The target was a polymerase beta nucleotidyltransferase domain-containing protein from Bacteroidota: MSIAISKYKKRLDAIFRRHKVQRAYLFGSSLRKDFNKNSDLDFLIKFHDSLKDPVEKGEMWWNLHDSLRDLFRREVDLITENSLKNPYFIEELEENKKLIYGS

The starting design was a minibinder of 92 residues: NNLEKGLSKEEERQAAIVRSFINNIPDDSEAVKIFAAQVALNASDRVVEIAIELAKEKLKEVKDPEKRAMLEKLIKLLEEVRKEKEEAKANQ

Predicted structure:
């Protein structure tokens, strides 16, 4: 089973928009050839700059994770760009991620 | 050893969110405080216990001093959440 984002595009876009996501990527095992219905989904996101209130950001993160898990019916990892500190990992992500929403 | 055994579907959803945050804990003290507040608002007593145990287990394997400090902060905050929930039950 390939994760064909086109199947989920309309609902996924609505979820990201509702949670004030500026852009989102898939990465990690989500992009491997052996991806299947039991594989976890790894999302890397950036919230819109307009989302400045930390409390609101926390609510959006919690609810976004919940919505993604509900849509795909599998385990999800949800990482924000601003939580990345390791420059080696950041560099590997640039080579091994796929933009699925926004810019 | 089976902290998640017997959870309701809602509690399973809560535990999944908690696990994701802990496994990817940010180096951001404000984010940790806000997450603990989200746990207090959204999570059952059982999920609070799971969160504490998951954070303690994660602390055993993390070496990055900044992430260790954030996990220690999260544990303290979650223990406060547990205490507040226990006090709320005692006042019923």
């Amino acid at each position: 089973m390939s994760i064909a984002i086109s199947k989920y595009k309309k609902r996924l876009d609505a979820i990201f928009r509702r949670h004030k996501v500026q852009r989102a990527y898939l990465f990690g095992s989500s992009l491997r050839k052996d991806f299947n219905k039991n594989s976890d989904l790894d999302f890397l996101i950036k919230f819109h700059d307009s989302l400045k209130d930390p409390v609101e950001k926390g609510e959006m993160w919690w609810n976004l994770h919940d919505s993604l898990r509900d849509l795909f019916r599998r385990e999800v990892d949800l990482i924000t760009e601003n939580s990345l500190k390791n420059p080696y990992f950041i560099e590997e992500l640039e080579e091994n991620k796929k933009l699925i929403y926004g810019s | 050893n089976n902290l998640e055994k017997g959870l309701s579907k809602e509690e399973e959803r809560q535990a999944a969110i908690v696990r994701s945050f802990i496994n990817n804990i940010p180096d951001d003290s404000e984010a940790v405080k806000i997450f603990a507040a989200q746990v207090a608002l959204n999570a059952s007593d059982r999920v609070v216990e799971i969160a504490i145990e998951l954070a303690k287990e994660k602390l055993k394997e993390v070496k990055d001093p900044e992430k260790r400090a954030m996990l220690e902060k999260l544990i303290k905050l979650l223990e406060e959440v547990r205490k507040e929930k226990e006090e709320a039950k005692a006042n019923q």

The site centred on a target helix that presented Trp61 and Trp62, with Pro54, Val55, Gly58 and Glu59 toward one end and His65, Asp66 and Arg69 toward the other. The binder's first helix lay against it through Arg13, Ala16, Ile17, Ser20 and Phe21, and its second through Glu30, Ile34, Phe35, Gln38, Val39 and Asn42. The connecting loop reached the target's Ile79, Ser83 and Lys85.

Each step made one replacement in the running best, initially the starting design. All structures and changes in binding were computed by a model, not measured.

## Step 1: position 21

Changing phenylalanine 21 to asparagine made predicted binding much weaker. The ring, on the binder's first helix, had rested against the target's Trp61, and without it the binder could not be placed reliably. A small polar amide was probably a poor substitute for a broad aromatic surface.

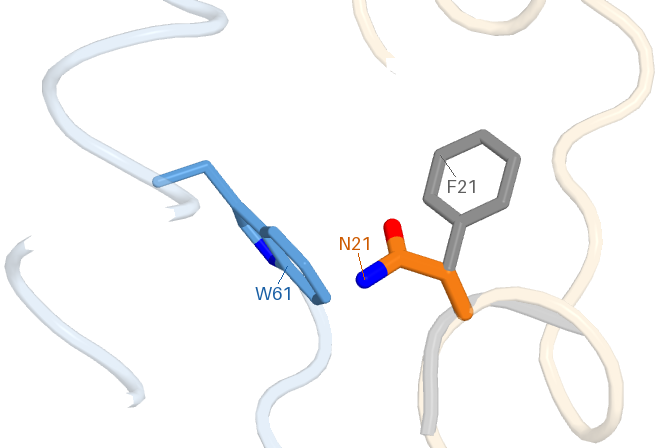
Phenylalanine 21 (gray) to asparagine (orange), overlaid on the earlier pose, with the target's Trp61 (blue). Throughout, dashed lines are the polar contacts of just the one model drawn; some don't hold up in repeat predictions, and the text doesn't count them.

## Step 2: position 42

Asparagine 42 to methionine left predicted binding about the same. Both side chains, at the end of the second helix, lay against the target's Trp62. The more hydrophobic one brought no evident benefit in this setting, so Asn42 stayed.

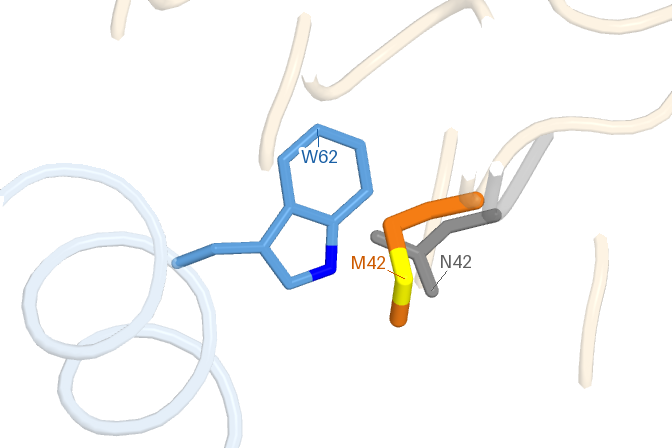
Asparagine 42 to methionine, beside the target's Trp62.

## Step 3: position 16

Predicted binding weakened when alanine 16 was changed to threonine. The alanine's methyl group had touched the target's Arg69 from the first helix, whereas the variant's position was uncertain. Threonine branches close to the backbone and suits helices less well, either of which may have mattered.

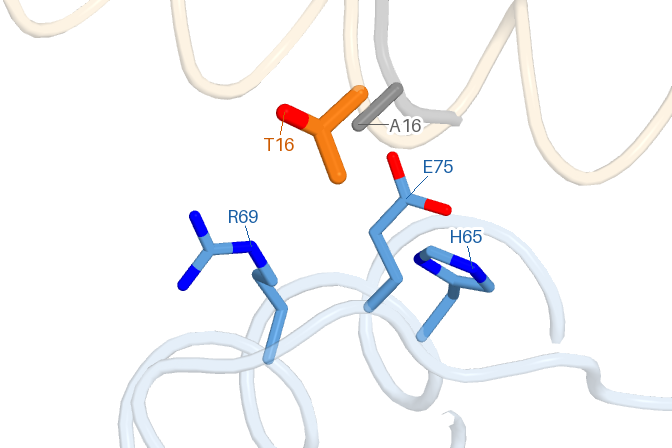
Alanine 16 to threonine, with the target's His65, Arg69 and Glu75.

## Step 4: position 21

With phenylalanine 21 changed to isoleucine, predicted binding was much weaker. The side chain remained hydrophobic, yet no dependable arrangement with the target emerged. Together with the asparagine result, this suggested that the target's Trp61 needed the size or flatness of a ring as well as a nonpolar partner.

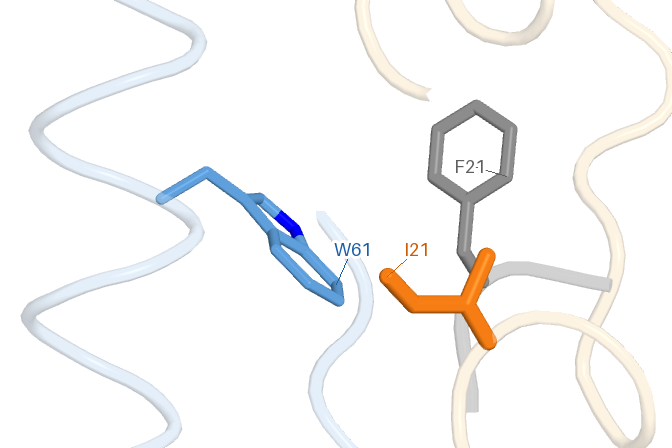
Phenylalanine 21 to isoleucine, next to the target's Trp61.

## Step 5: position 42

Asparagine 42 to phenylalanine greatly weakened predicted binding. The asparagine had sat against the target's Trp62, but the variant could not be docked with confidence. Since flexible methionine had been tolerated, the rigid bulk of the ring was a likelier problem than its hydrophobicity.

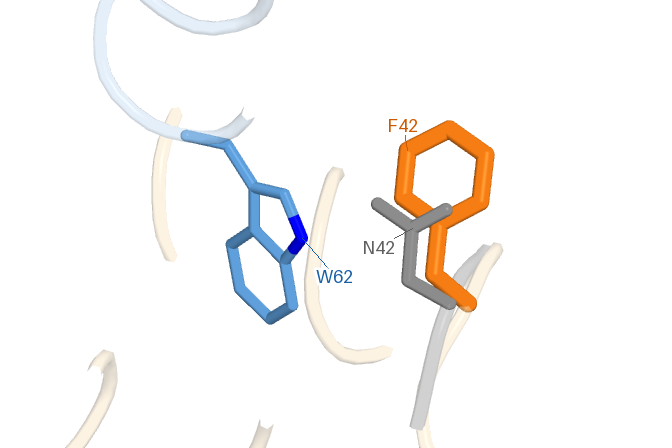
Asparagine 42 to phenylalanine, overlaid on the earlier pose beside the target's Trp62.

## Step 6: position 20

Changing serine 20 to tyrosine gave far weaker predicted binding. The serine had fitted between the first helix and the target's His65, and a large phenol ring may have had no room there. The variant's placement was too uncertain to identify a particular clash.

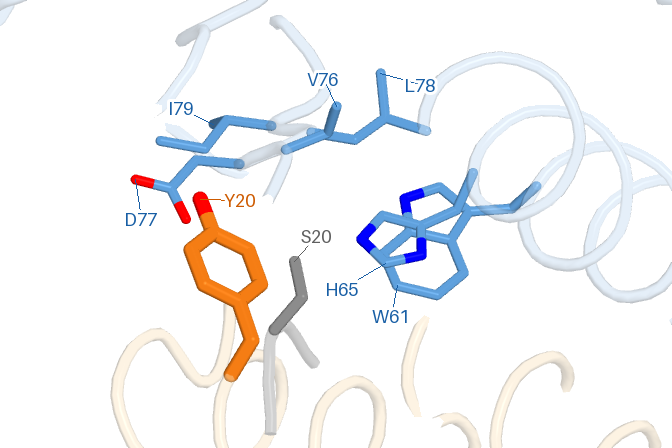
Serine 20 to tyrosine, among the target's Trp61, His65 and Val76 through Ile79.

## Step 7: position 42

Asparagine 42 to histidine made predicted binding weaker. The original contact with the target's Trp62 gave way to a poorly defined complex. Histidine cost less than the larger phenylalanine had, consistent with a position that accommodated rigid rings badly.

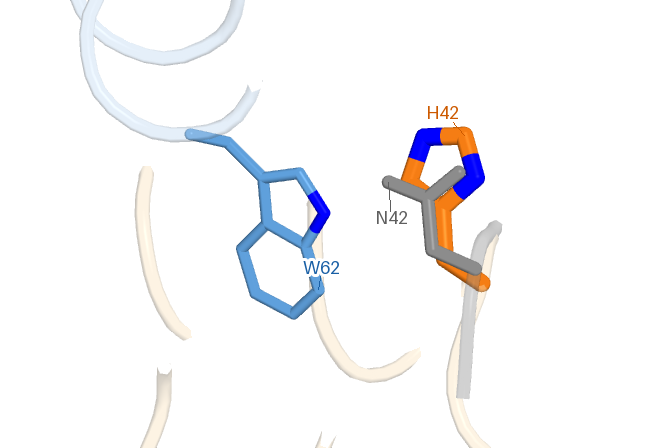
Asparagine 42 to histidine, with the target's Trp62.

## Step 8: position 30

Predicted binding became much weaker on changing glutamate 30 to asparagine. The glutamate, near the start of the second helix, had met the target's Pro54, while the variant had no trustworthy placement. Asparagine's shorter reach or lower helix preference could have been responsible. The starting design remained the running best.

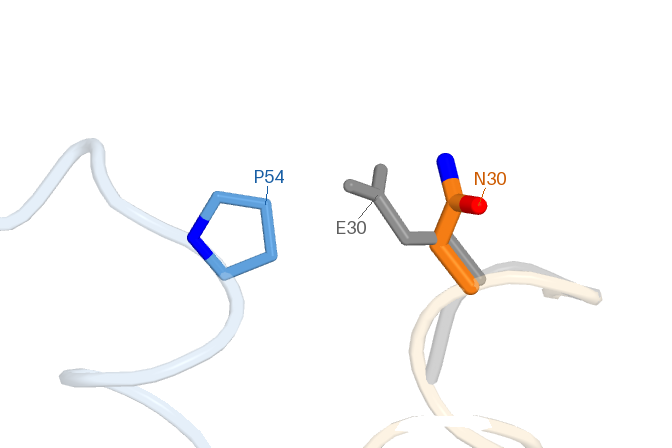
Glutamate 30 to asparagine, overlaid on the earlier pose near the target's Pro54.

## Step 9: position 38

Changing glutamine 38 to glycine made predicted binding stronger, and the variant became the running best. From the second helix, glutamine had pressed against the target's Gly58, Glu59 and Trp62, which glycine only grazed. Glycine usually destabilizes a helix, but removing the side chain may have let the two proteins settle together more comfortably.

Contacts shifted elsewhere too. The binder's Asp28 reached the target's Lys85, its Ile34 met Lys57, and its Arg13 came near the similarly charged Arg69. Meanwhile, the binder's Ser20, Asn24 and Phe35 lost their packing against the target's His65, Ile79 and Trp62, respectively.

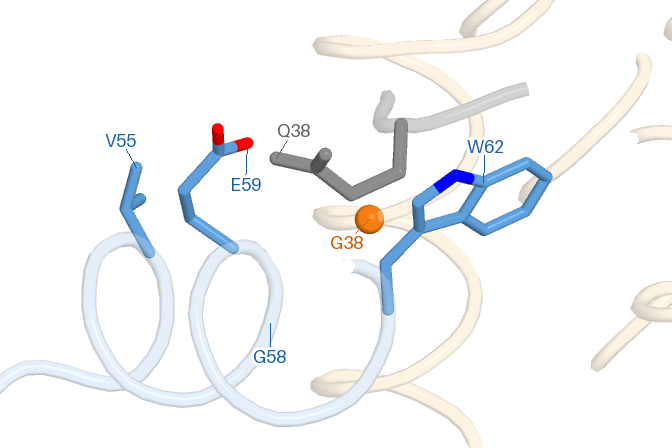
Glutamine 38 to glycine, facing the target's Val55, Gly58, Glu59 and Trp62.

## Step 10: position 34

Isoleucine 34 to leucine left predicted binding much weaker. On the second helix, leucine kept the contacts with the target's Pro54 and Lys57 and added Gly58. The binder's Asp27 lost touch with the target's Lys85, and its Arg13 was no longer close to Arg69. These mixed changes did not readily explain so large a loss.

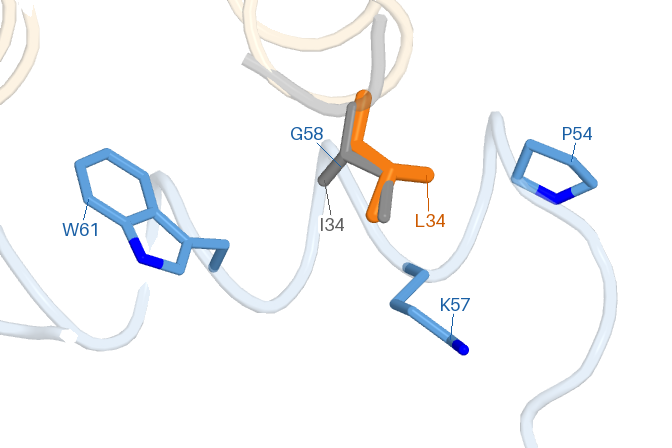
Isoleucine 34 to leucine, with the target's Pro54, Lys57, Gly58 and Trp61.

## Step 11: position 16

Changing alanine 16 to lysine weakened predicted binding. Lysine still touched the target's Arg69, but it set a positive charge beside that residue's own. The repulsion plausibly outweighed any relief from the binder's Arg13 no longer lying near the same arginine. As with threonine, the smaller alanine fared better and was kept.

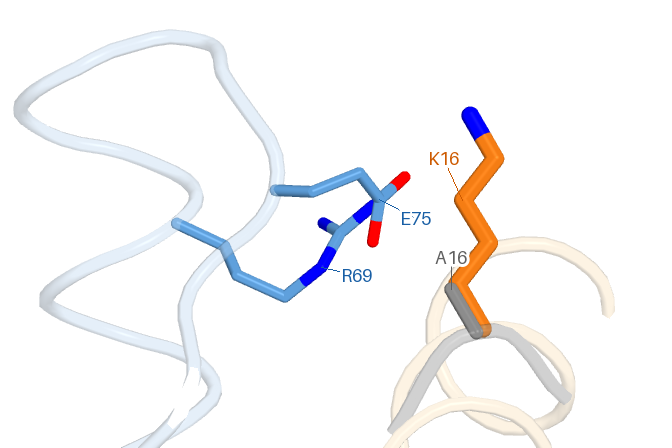
Alanine 16 to lysine, near the target's Arg69 and Glu75.

## Step 12: position 42

Asparagine 42 to methionine, now made alongside Gly38, strengthened predicted binding and was carried forward. In this background the asparagine had hydrogen-bonded to the target's Glu59 as well as touching Trp62. Methionine gave up the bond and kept the tryptophan contact, while the binder's Ala37 gained contact with the target's Val55.

A flexible, sulfur-containing chain suits an aromatic face, yet the same replacement had been neutral in step 2. The backgrounds differed only at position 38, so the glycine presumably allowed a fit in which methionine was useful.

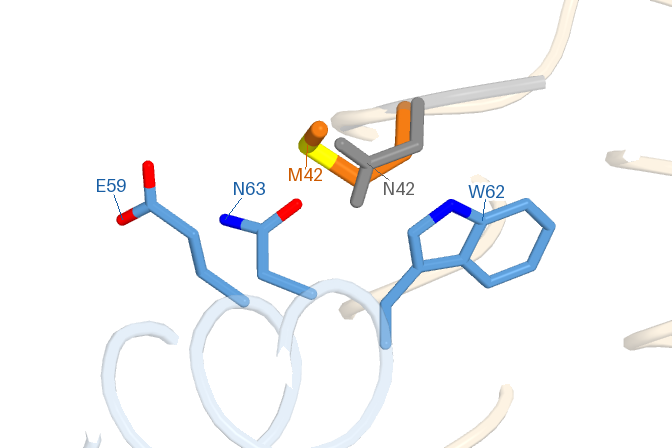
Asparagine 42 to methionine, with the target's Glu59, Trp62 and Asn63.

## Step 13: position 38

Glycine 38 to phenylalanine made predicted binding far weaker. Glycine had just brushed the target's Gly58, Glu59 and Trp62, and with a ring there the model found no convincing complex. Glycine had now outperformed both glutamine and phenylalanine, suggesting little spare room between the helices.

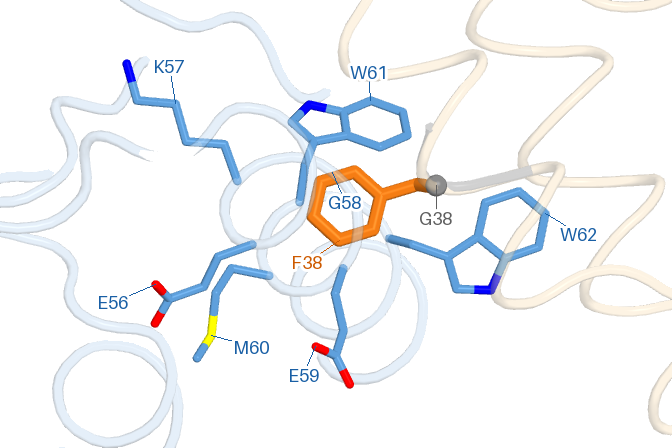
Glycine 38 to phenylalanine, overlaid on the earlier pose against the target's Glu56 through Trp62.

## Step 14: position 13

Changing arginine 13 to asparagine made predicted binding much stronger, giving a new running best. The arginine, on the first helix, had formed salt bridges with the target's Asp66 and Asp70 but also lay close to its positive Arg69. Asparagine surrendered the bridges and hydrogen-bonded to Arg69 instead.

Exposed salt bridges often contribute little, because water competes for the charges. Turning a repulsion into a hydrogen bond was apparently worth more.

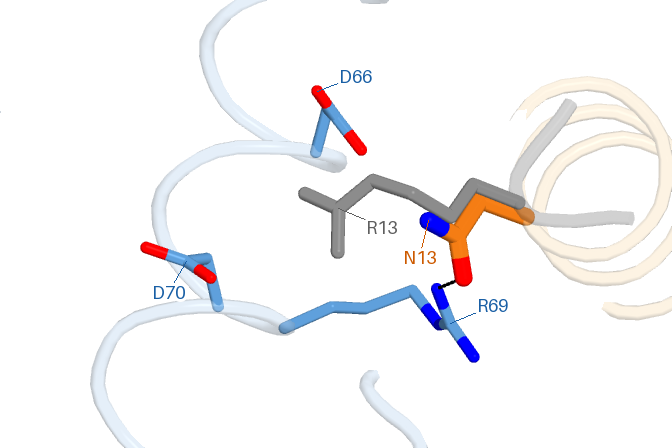
Arginine 13 to asparagine, with the target's Asp66, Arg69 and Asp70.

## Step 15: position 39

Predicted binding was much weaker after valine 39 was changed to threonine. Valine, on the second helix, had only skimmed the target's Trp62, whereas threonine made fuller contact, so lost packing was no explanation. The two are similar in shape, and the cost may have come from putting a hydroxyl in nonpolar surroundings.

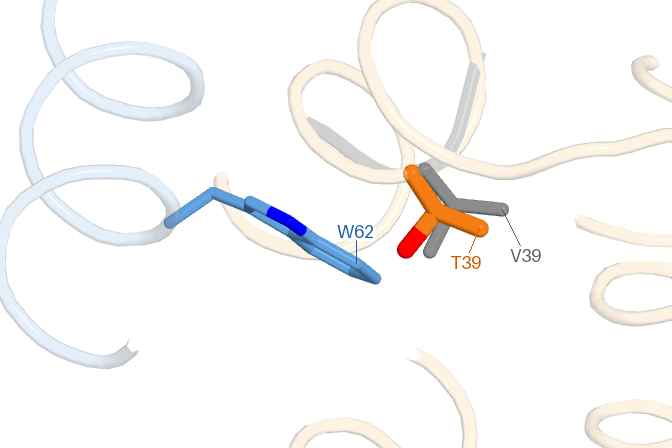
Valine 39 to threonine, beside the target's Trp62.

## Step 16: position 31

Alanine 31 to glutamine sharply weakened predicted binding. Early in the second helix, alanine had scarcely reached the target's Ser83. Glutamine lay against that serine and hydrogen-bonded to the target's Thr80, gains that did not account for the result. Confining a long polar side chain may have cost more than the bond returned.

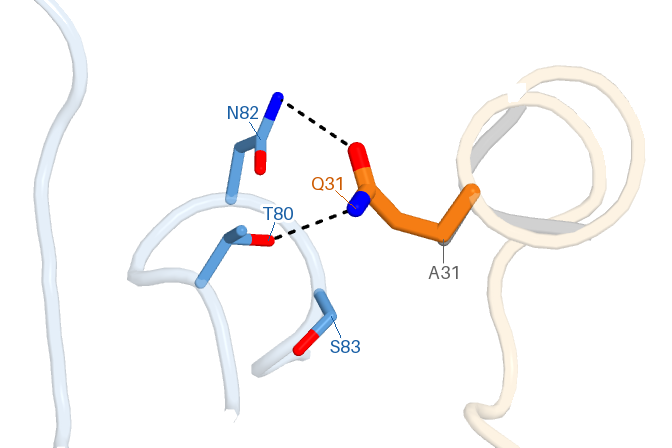
Alanine 31 to glutamine, with the target's Thr80, Asn82 and Ser83.

## Step 17: position 20

Changing serine 20 to alanine left predicted binding essentially unchanged, and the serine was retained. By now it was hydrogen-bonding to the target's Asp77 and the backbone of Val76, whereas alanine made only glancing contact with these and His65. The bonds evidently added little net benefit. Given the earlier tyrosine result, small size seemed more important.

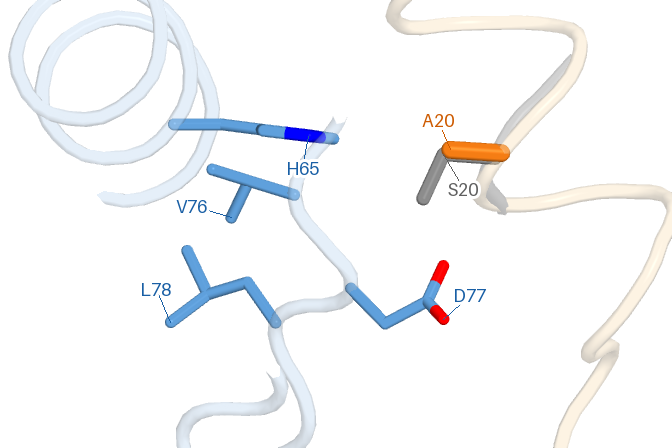
Serine 20 to alanine, near the target's His65, Val76, Asp77 and Leu78.

## Step 18: position 43

Alanine 43 to tyrosine gave much weaker predicted binding. In the loop just beyond the second helix, alanine had tucked against the target's Trp62, but the variant could not be positioned reliably. As with the rings at position 42, crowding near that tryptophan was a plausible cause.

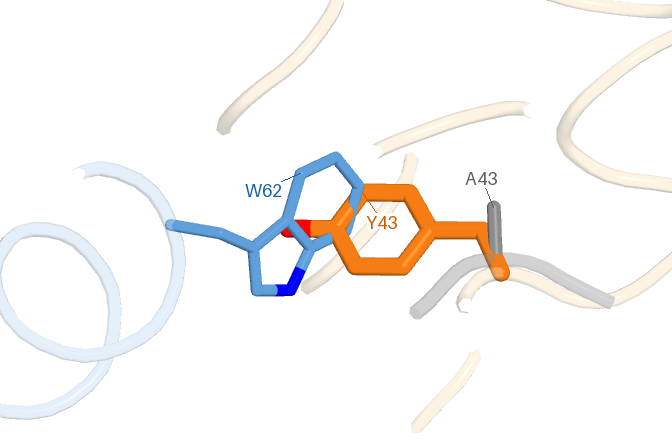
Alanine 43 to tyrosine, overlaid on the earlier pose next to the target's Trp62.

## Step 19: position 28

With aspartate 28 changed to glutamate, predicted binding was weaker, so the aspartate stayed. From the loop between the helices, both touched the target's Ser83 and Lys85, but only aspartate formed a salt bridge with the lysine. The longer chain may have misplaced the charge. A new hydrogen bond from the binder's Asp27 to the Lys85 backbone, and closer contact between its Ala31 and the target's Ser83, apparently did not compensate.

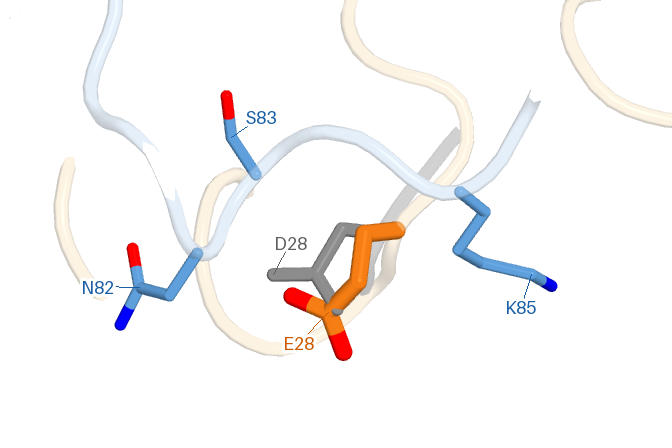
Aspartate 28 to glutamate, with the target's Asn82, Ser83 and Lys85.

## What the target wanted

The overall best design combined glutamine 38 to glycine, asparagine 42 to methionine and arginine 13 to asparagine, and its predicted binding was much stronger than that of the starting design.

Its sequence was: NNLEKGLSKEEENQAAIVRSFINNIPDDSEAVKIFAAGVALMASDRVVEIAIELAKEKLKEVKDPEKRAMLEKLIKLLEEVRKEKEEAKANQ

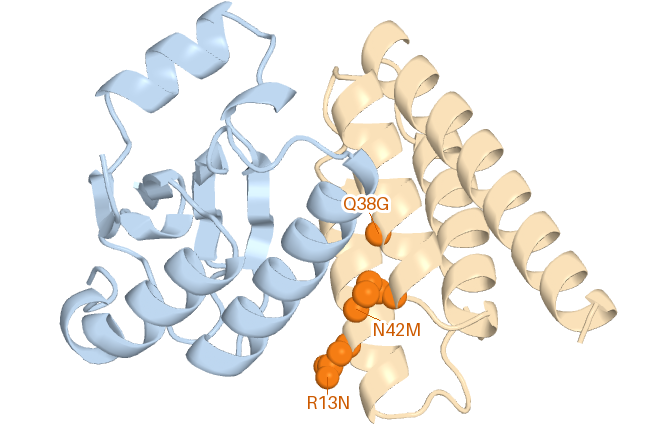
The final complex, with the target pale blue, the binder pale orange and the side chains that differ from the start as orange spheres.

The predictions favored a largely hydrophobic cover for the target's two tryptophans. In the confidently modelled final interface, the binder's Phe21 and Phe35 met Trp61, its Gln14, Val18, Met42 and Ala43 met Trp62, and its Ile17 spanned both. Further along, the binder's Ile34 lay against the target's Pro54 and Lys57, and its Ala37 and Leu41 against Val55. Among the positions tested, the preferences were for an aromatic ring at 21, isoleucine at 34, valine at 39 and, once glycine occupied 38, flexible methionine at 42.

Around this core, the predictions favored a neutral hydrogen-bonding residue at 13 facing the target's Arg69, a short acid at 28 facing its Lys85, and glutamate over asparagine at 30. They also favored small residues at 16, 20, 31, 38 and 43. The things to avoid were positive charge beside Arg69, rings at 20, 38, 42 or 43, and the assumption that an extra contact or a conservative replacement would be harmless.